Mutating a minibinder against a Thermosporothrix CdiI domain protein

The target is a CdiI immunity protein domain-containing protein from Thermosporothrix.

Target sequence: MDIVLDTVCTFDKVVNQFLAEYCEIGEDLRITDDELFHEFRQYWLQVTHDDHYPALLGQFRVYLTEHGYRSSSGKHPEWYGLTLRKR

Starting binder sequence: MSLFAPYYETEEERREFEEIDRLIREGFGAGKLSERKWKIAVFNFLYLREQGYSDDEILRELKEALQ

Co-folded model of the target and the binder:
Amino acid sequence: MDIVLDTVCTFDKVVNQFLAEYCEIGEDLRITDDELFHEFRQYWLQVTHDDHYPALLGQFRVYLTEHGYRSSSGKHPEWYGLTLRKR
Amino acid sequence: MSLFAPYYETEEERREFEEIDRLIREGFGAGKLSERKWKIAVFNFLYLREQGYSDDEILRELKEALQ
């Protein structure tokens, strides 16, 4: 992996793909951050082959917040307006 | 620090958040992280503590990831 290629750009592409392919949007939907991040981390490993990215959870949460998703308070929040698609 | 309301609900969580904020400021240096990177660091610090990493290990990992 070429770090010079801007890891932030790579992250944005991977998270956008995850949301588009693995998540469903809807006003009454909700999912815990624990479950959502668990699935995102597995997707991240599958796509990038990187099993160690210590800042991944923080980037994921900040990305969702910056893109208008809302969550409950606390260390283990729930996200509103989305959930995982059925397989 | 009202921007951190999603991070805590209890007084114990608030104290932990304030402790982590202090550790990040001391470890990276005051003003060295943008607000965005600082939020990332706080979220990851909390997560990595729950995974069993020591504070020193966490700071080392975050410095590599965010610098």
């Amino acid at each position: 992996m070429d770090i010079v290629l801007d890891t932030v750009c790579t992250f944005d592409k991977v998270v956008n793909q995850f949301l588009a392919e693995y998540c469903e949007i809807g006003e009454d939907l909700r999912i815990t951050d624990d479950e959502l991040f668990h699935e995102f981390r597995q997707y991240w490993l599958q796509v990038t082959h990187d099993d160690h990215y210590p800042a991944l959870l923080g980037q994921f949460r900040v990305y969702l917040t910056e893109h208008g998703y809302r969550s409950s308070s606390g260390k283990h929040p729930e996200w509103y307006g989305l959930t995982l698609r059925k397989r | 620090m009202s921007l951190f309301a999603p991070y805590y609900e209890t007084e114990e969580e608030r104290r932990e958040f304030e402790e982590i904020d202090r550790l990040i400021r001391e470890g990276f240096g005051a003003g060295k992280l943008s607000e965005r990177k600082w939020k990332i660091a706080v979220f990851n610090f909390l997560y990595l503590r729950e995974q069993g990493y020591s504070d020193d290990e966490i700071l080392r990992e975050l410095k590599e990831a965010l610098q």

Binding has not been measured; every structure and outcome here is a computed prediction.

1. Is the mutant combining Lys39 to Arg, Phe43 to Tyr, Glu50 to Phe and Glu61 to Trp worth pursuing? Prediction: No, it binds worse, and the starting design remains the parent. The mutant has no reliable pose. In the parent, Phe43 packs against target Gly58, Arg61 and Val62, Glu50 bonds with target Lys75 and His76, and Glu61 hydrogen-bonds to target His52. Losing the glutamates' polar contacts may hurt, but no mutation can be singled out.

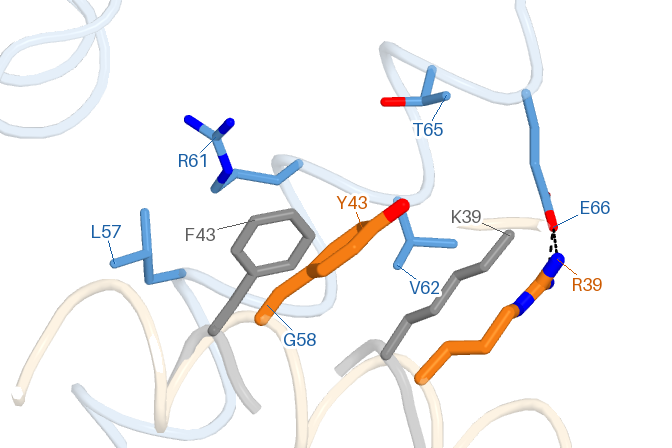
Binder Phe43 to Tyr and Lys39 to Arg near target Gly58, Arg61 and Val62, with old side chains gray, new ones orange and target residues blue. Here and below, any dashes link polar atoms that lie close in one sampled model; the text goes by what most predictions agree on, which may be fewer bonds.

2. Is the Tyr8 to Glu mutant a stronger binder? Prediction: No, it is weaker. Binder Tyr8 sits in a loop and only grazes target Ser73 and Gly74, and the mutant's placement is uncertain. Such light contacts do not explain the loss, though the ring may help organize the loop.

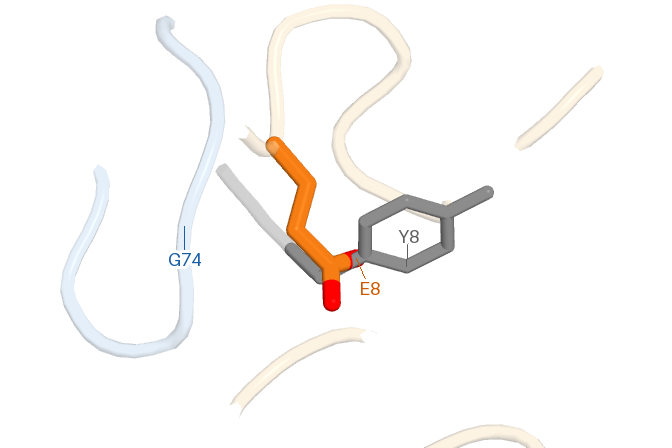
Binder Tyr8 to Glu, overlaid on the parent's pose, near target Gly74.

3. Should I prioritize Pro6 to Glu when choosing which binders to make? Prediction: No particular reason; binding is about the same, and Pro6 stays. This binder loop position trades a backbone hydrogen bond with target Gly74 for light contact with target Ser73 and Gly74. Neither that bond nor proline's rigidity seems essential.

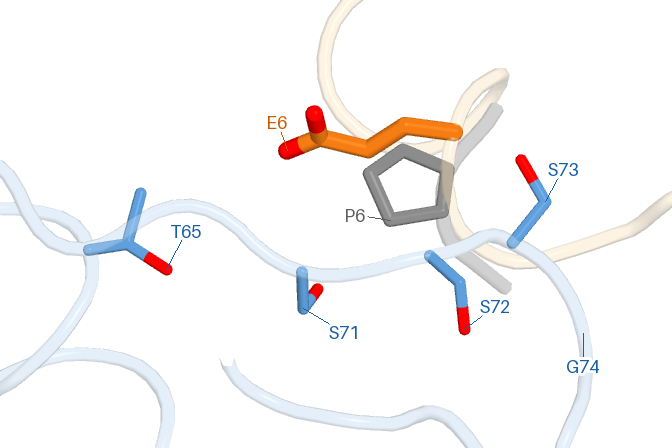
Binder Pro6 to Glu near target Ser73 and Gly74.

4. True or false: combining Glu9 to Asp, Arg36 to Asp, Ile40 to His and Leu46 to Phe weakens the binder. Prediction: True, it becomes far weaker. In the parent's second helix, Arg36 forms a salt bridge with target Glu66, and Ile40 rests against target Gly58, Gln59 and Val62. Aspartate could repel that glutamate, and polar histidine may fit the patch poorly. With four mutations and no dependable pose, both explanations are tentative.

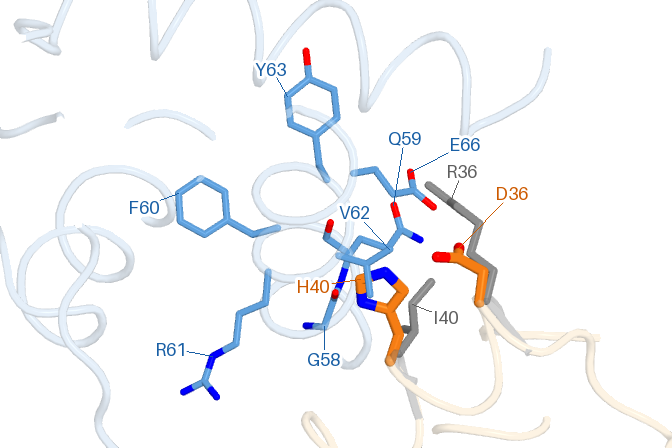
Binder Ile40 to His and Arg36 to Asp, overlaid on the parent's pose, near target Gly58, Gln59, Val62 and Glu66.

5. Is the Tyr8 to Phe mutant worth pursuing? Prediction: Not for binding, which is essentially unchanged, so Tyr8 stays. Either ring lightly brushes target Ser73 and Gly74. Since glutamate fares worse here, the binder's loop appears to benefit from the ring without needing its hydroxyl.

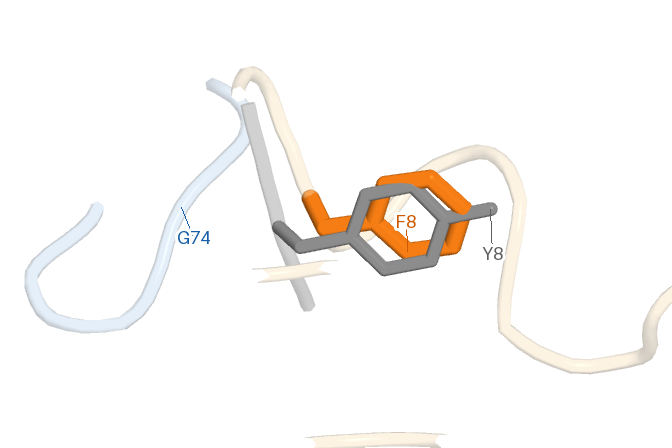
Binder Tyr8 to Phe near target Gly74.

6. Is the Glu9 to Gln mutant a stronger binder? Prediction: No, it binds about as well and is not kept. Glutamine preserves the binder loop's packing against target Ser73 and adds a hydrogen bond to that residue's backbone. The charge seems dispensable, and the new bond brings no evident gain.

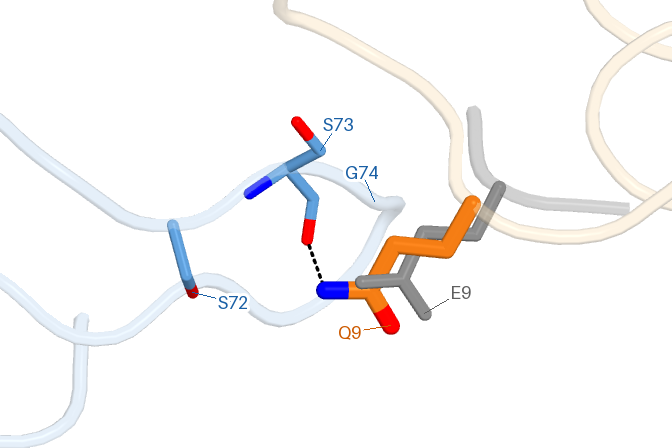
Binder Glu9 to Gln near target Ser72, Ser73 and Gly74.

7. Should I prioritize Glu9 to Met? Prediction: No, deprioritize it; binding falls sharply. The parent's Glu9 lies against target Ser73, while the mutant cannot be placed with confidence. Glutamine is tolerated, so lost charge is an unlikely cause. A long hydrophobic side chain may instead be a poor match for this polar target loop.

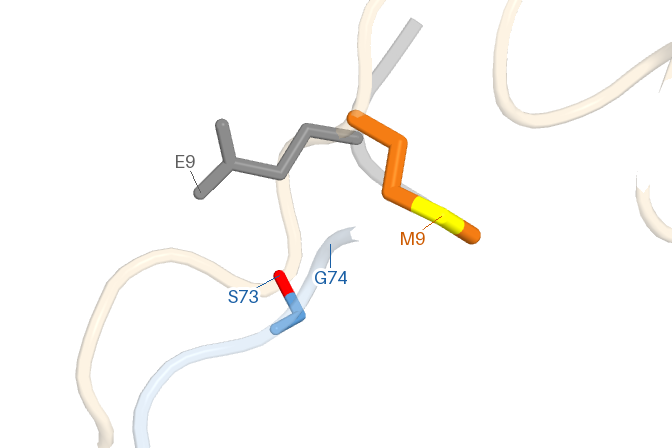
Binder Glu9 to Met near target Ser73 and Gly74.

8. True or false: combining Pro6 to Asp, Glu16 to Leu, Ile40 to Glu and Leu46 to Met weakens the binder. Prediction: True, it becomes much weaker. Leucine cannot keep the salt bridge from Glu16, in the binder's first helix, to target Lys75. Binder Glu40 would also put a charge where isoleucine packs against target Val62. Either could contribute, but neither is isolated and the mutant's pose is unresolved.

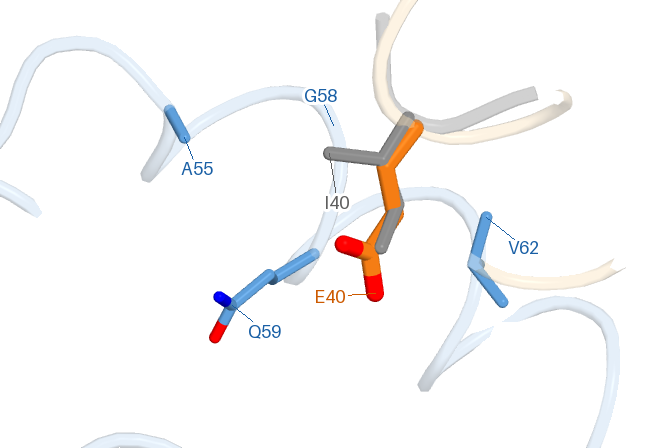
Binder Ile40 to Glu near target Ala55, Gly58, Gln59 and Val62.

9. Is the mutant with Arg36 to Lys, Leu48 to Lys, Glu50 to Arg and Leu66 to Met worth pursuing? Prediction: No, it binds worse. Binder Lys36 retains a positive charge suited to target Glu66, but Arg50 replaces the partner of target Lys75 with a like charge. Binder Lys48 adds charge where leucine skims target Pro54. Repulsion is plausible, although there is no trustworthy pose to confirm it or separate the mutations.

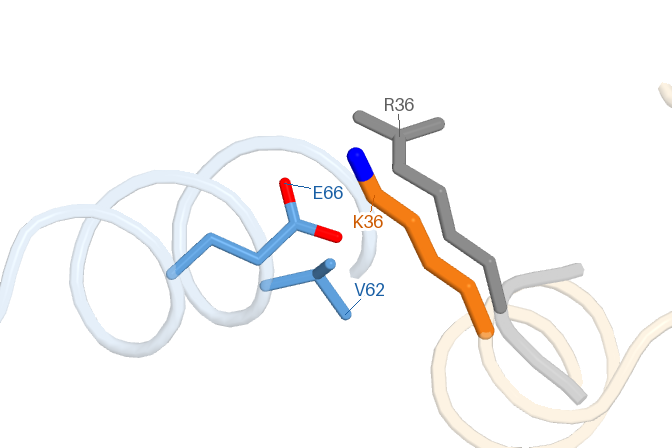
Binder Arg36 to Lys, overlaid on the parent's pose, near target Val62 and Glu66.

10. Is the mutant with Pro6 to Glu, Glu16 to Thr, Asn44 to Phe and Tyr47 to Phe a stronger binder? Prediction: No, it is far weaker. The parent's Asn44, in the second helix, hydrogen-bonds to the backbone of target Ala55, Leu57 and Gly58. Phenylalanine cannot do so and may be too bulky. The binder also gives up Glu16's salt bridge and Tyr47's hydroxyl. Pro6 to Glu is neutral alone, but the others' shares are unknown, as is the mutant's placement.

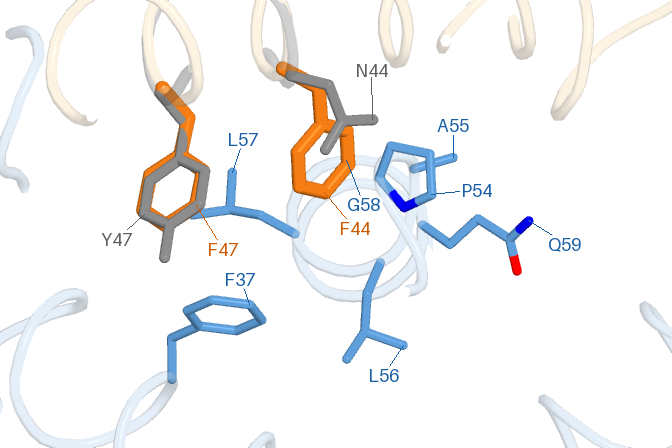
Binder Asn44 to Phe and Tyr47 to Phe, overlaid on the parent's pose, near target Phe37, Ala55, Leu57 and Gly58.

11. Should I prioritize Glu9 to Gly? Prediction: Yes, binding rises, and this mutant becomes the parent. Packing against target Ser73 dwindles to light contact with Ser73 and Gly74. Elsewhere, binder Glu13 gains a hydrogen bond to the backbone of target Lys75, binder Asn44 gains one to target Gln59, and binder Tyr47 meets target Ala55. Binder Phe43 loses its packing with target Val62, and binder Glu61 its bond to target His52. Glycine's small size and flexibility may let the interface settle differently.

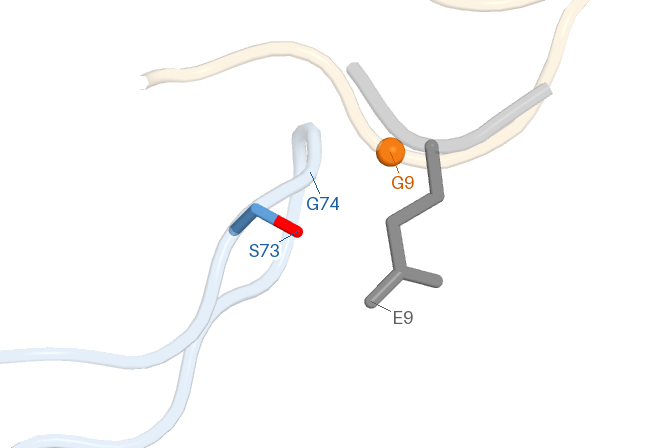
Binder Glu9 to Gly near target Ser73 and Gly74.

12. True or false: Asn44 to Ser weakens the binder. Prediction: False, it becomes far stronger and is the new parent. Serine hydrogen-bonds to the backbone of target Ala55 and Gly58, whereas asparagine bonds to Leu57, Gly58 and Gln59. Binder Phe43 regains target Val62, binder Glu61 regains target His52, and binder Leu62 reaches target Pro54. In exchange, binder Phe43 leaves target Gly58, and binder Tyr47 loses contacts with target Arg41 and Ala55. A shorter polar side chain may seat the helix better while still bonding to the target's backbone.

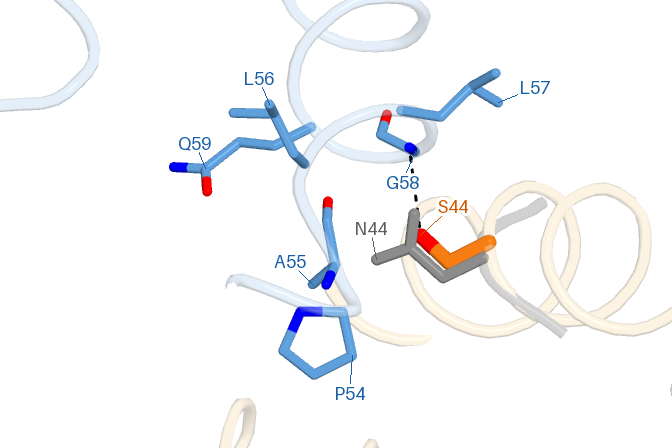
Binder Asn44 to Ser near target Ala55, Leu57, Gly58 and Gln59.

13. Is the Glu13 to Asp mutant worth pursuing? Prediction: Not for binding, which barely changes, so the parent stands. The shorter side chain, in the binder's first helix, still packs against target Lys75. It loses the hydrogen bond to that residue's backbone and the packing with target Gly74, suggesting that these add little.

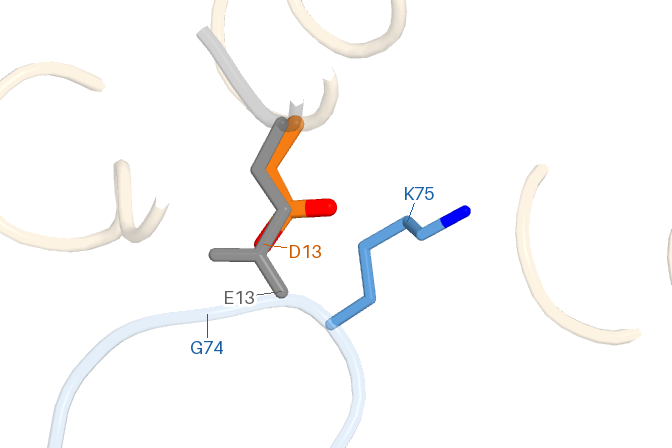
Binder Glu13 to Asp near target Gly74 and Lys75.

14. Is the mutant with Pro6 to Ala, Ile40 to Val, Tyr47 to Ser and Glu61 to Lys a stronger binder? Prediction: No, it is much weaker. Binder Val40 keeps isoleucine's partners, but Ser47 loses target Phe37 while retaining Leu57, and binder Lys61 lacks the hydrogen bond to target His52. New bonds from binder Ala6 to target Ser73 and binder Arg36 to target Gln59 do not compensate. Lost aromatic packing is a plausible contributor, though it is not tested alone.

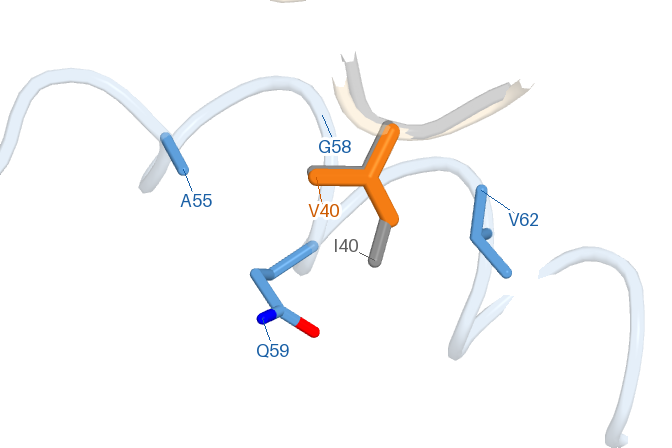
Binder Ile40 to Val near target Gly58, Gln59 and Val62.

15. Should I prioritize Gly27 to Ala? Prediction: No particular reason; binding is about the same, and the parent is retained. This position in the binder's first helix makes no lasting target contact with either residue. Alanine generally favors helices more than glycine does, but no benefit shows here.

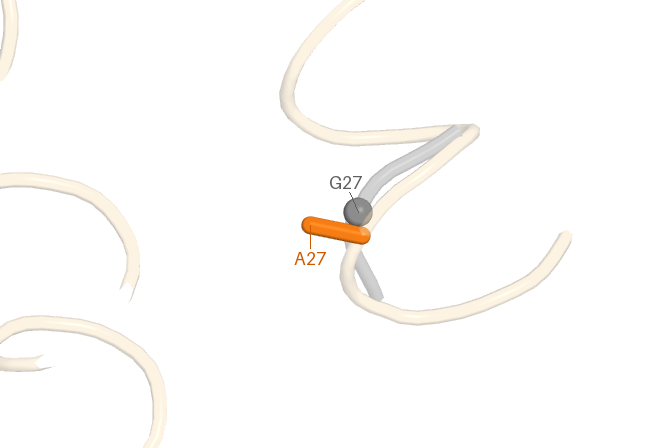
Binder Gly27 to Ala, with no target residue close enough to draw.

16. True or false: combining Met1 to Gln, Glu13 to Asp, Gly27 to Ala and Trp38 to Arg weakens the binder. Prediction: False, it becomes stronger, and all four mutations pass into the new parent. Only binder position 13 steadily touches the target, with aspartate keeping just the packing against target Lys75, so contacts do not explain the gain. The mutations at 13 and 27 are each neutral alone, which points to binder Gln1, Arg38 or a combined effect.

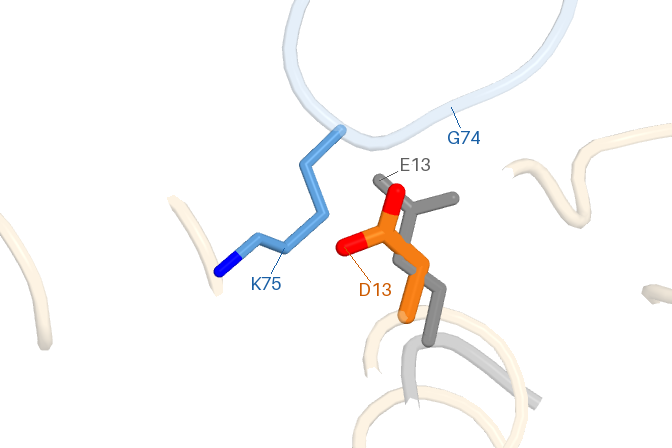
Binder Glu13 to Asp beside target Gly74 and Lys75.

17. Is the Leu66 to Ala mutant worth pursuing? Prediction: No, it binds worse, and Leu66 stays. This leucine in the binder's third helix makes a glancing contact with target Ala55, which alanine loses. Because that contact is so light, leucine may also matter by supporting the binder's own fold.

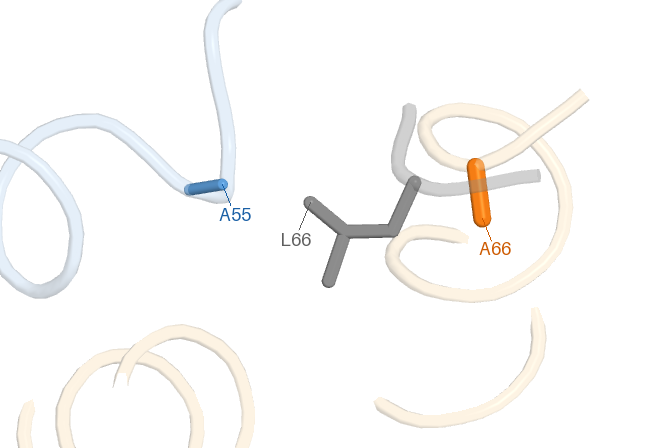
Binder Leu66 to Ala near target Ala55.

The best design overall is mutant 16, which carries Met1 to Gln, Glu9 to Gly, Glu13 to Asp, Gly27 to Ala, Trp38 to Arg and Asn44 to Ser. It is predicted to bind far better than the starting design, and its interface is modelled with confidence.

Final binder sequence: QSLFAPYYGTEEDRREFEEIDRLIREAFGAGKLSERKRKIAVFSFLYLREQGYSDDEILRELKEALQ

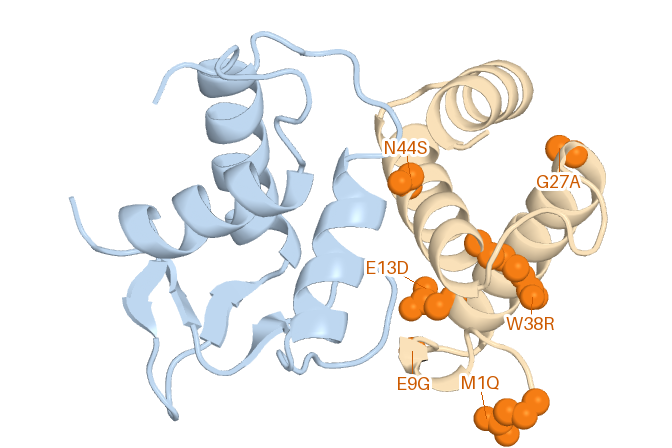
The final complex, with the target pale blue, the binder pale orange and side chains that differ from the start as orange spheres.

What does this target want from a binder? The predictions favor a helix laid along target Ala55 to Glu66. The clearest preference is for a small hydrogen-bonding side chain at binder position 44, where serine meets the backbone of target Ala55 and Gly58. Around it, hydrophobic Ile40 and aromatic Phe43 of the binder cover target Val62, while binder Tyr47 lies against target Phe37 and Leu57. Binder Leu48, Glu61, Leu62 and Ala65 gather around target Pro54.

Complementary charges flank this patch. Binder Arg36 pairs with target Glu66, and binder Glu16 and Glu50 pair with target Lys75. Support for these charges, and for the side chains at 40, 43 and 47, comes only from modelled contacts and combined mutations.

In the binder's loop, the predictions favor glycine at 9 and an aromatic ring at 8. They argue against methionine at 9, glutamate at 8 and alanine at 66. Less directly, they also disfavor reversing the paired charges, placing polar or charged side chains at 40, adding bulk at 44 and removing the ring at 47.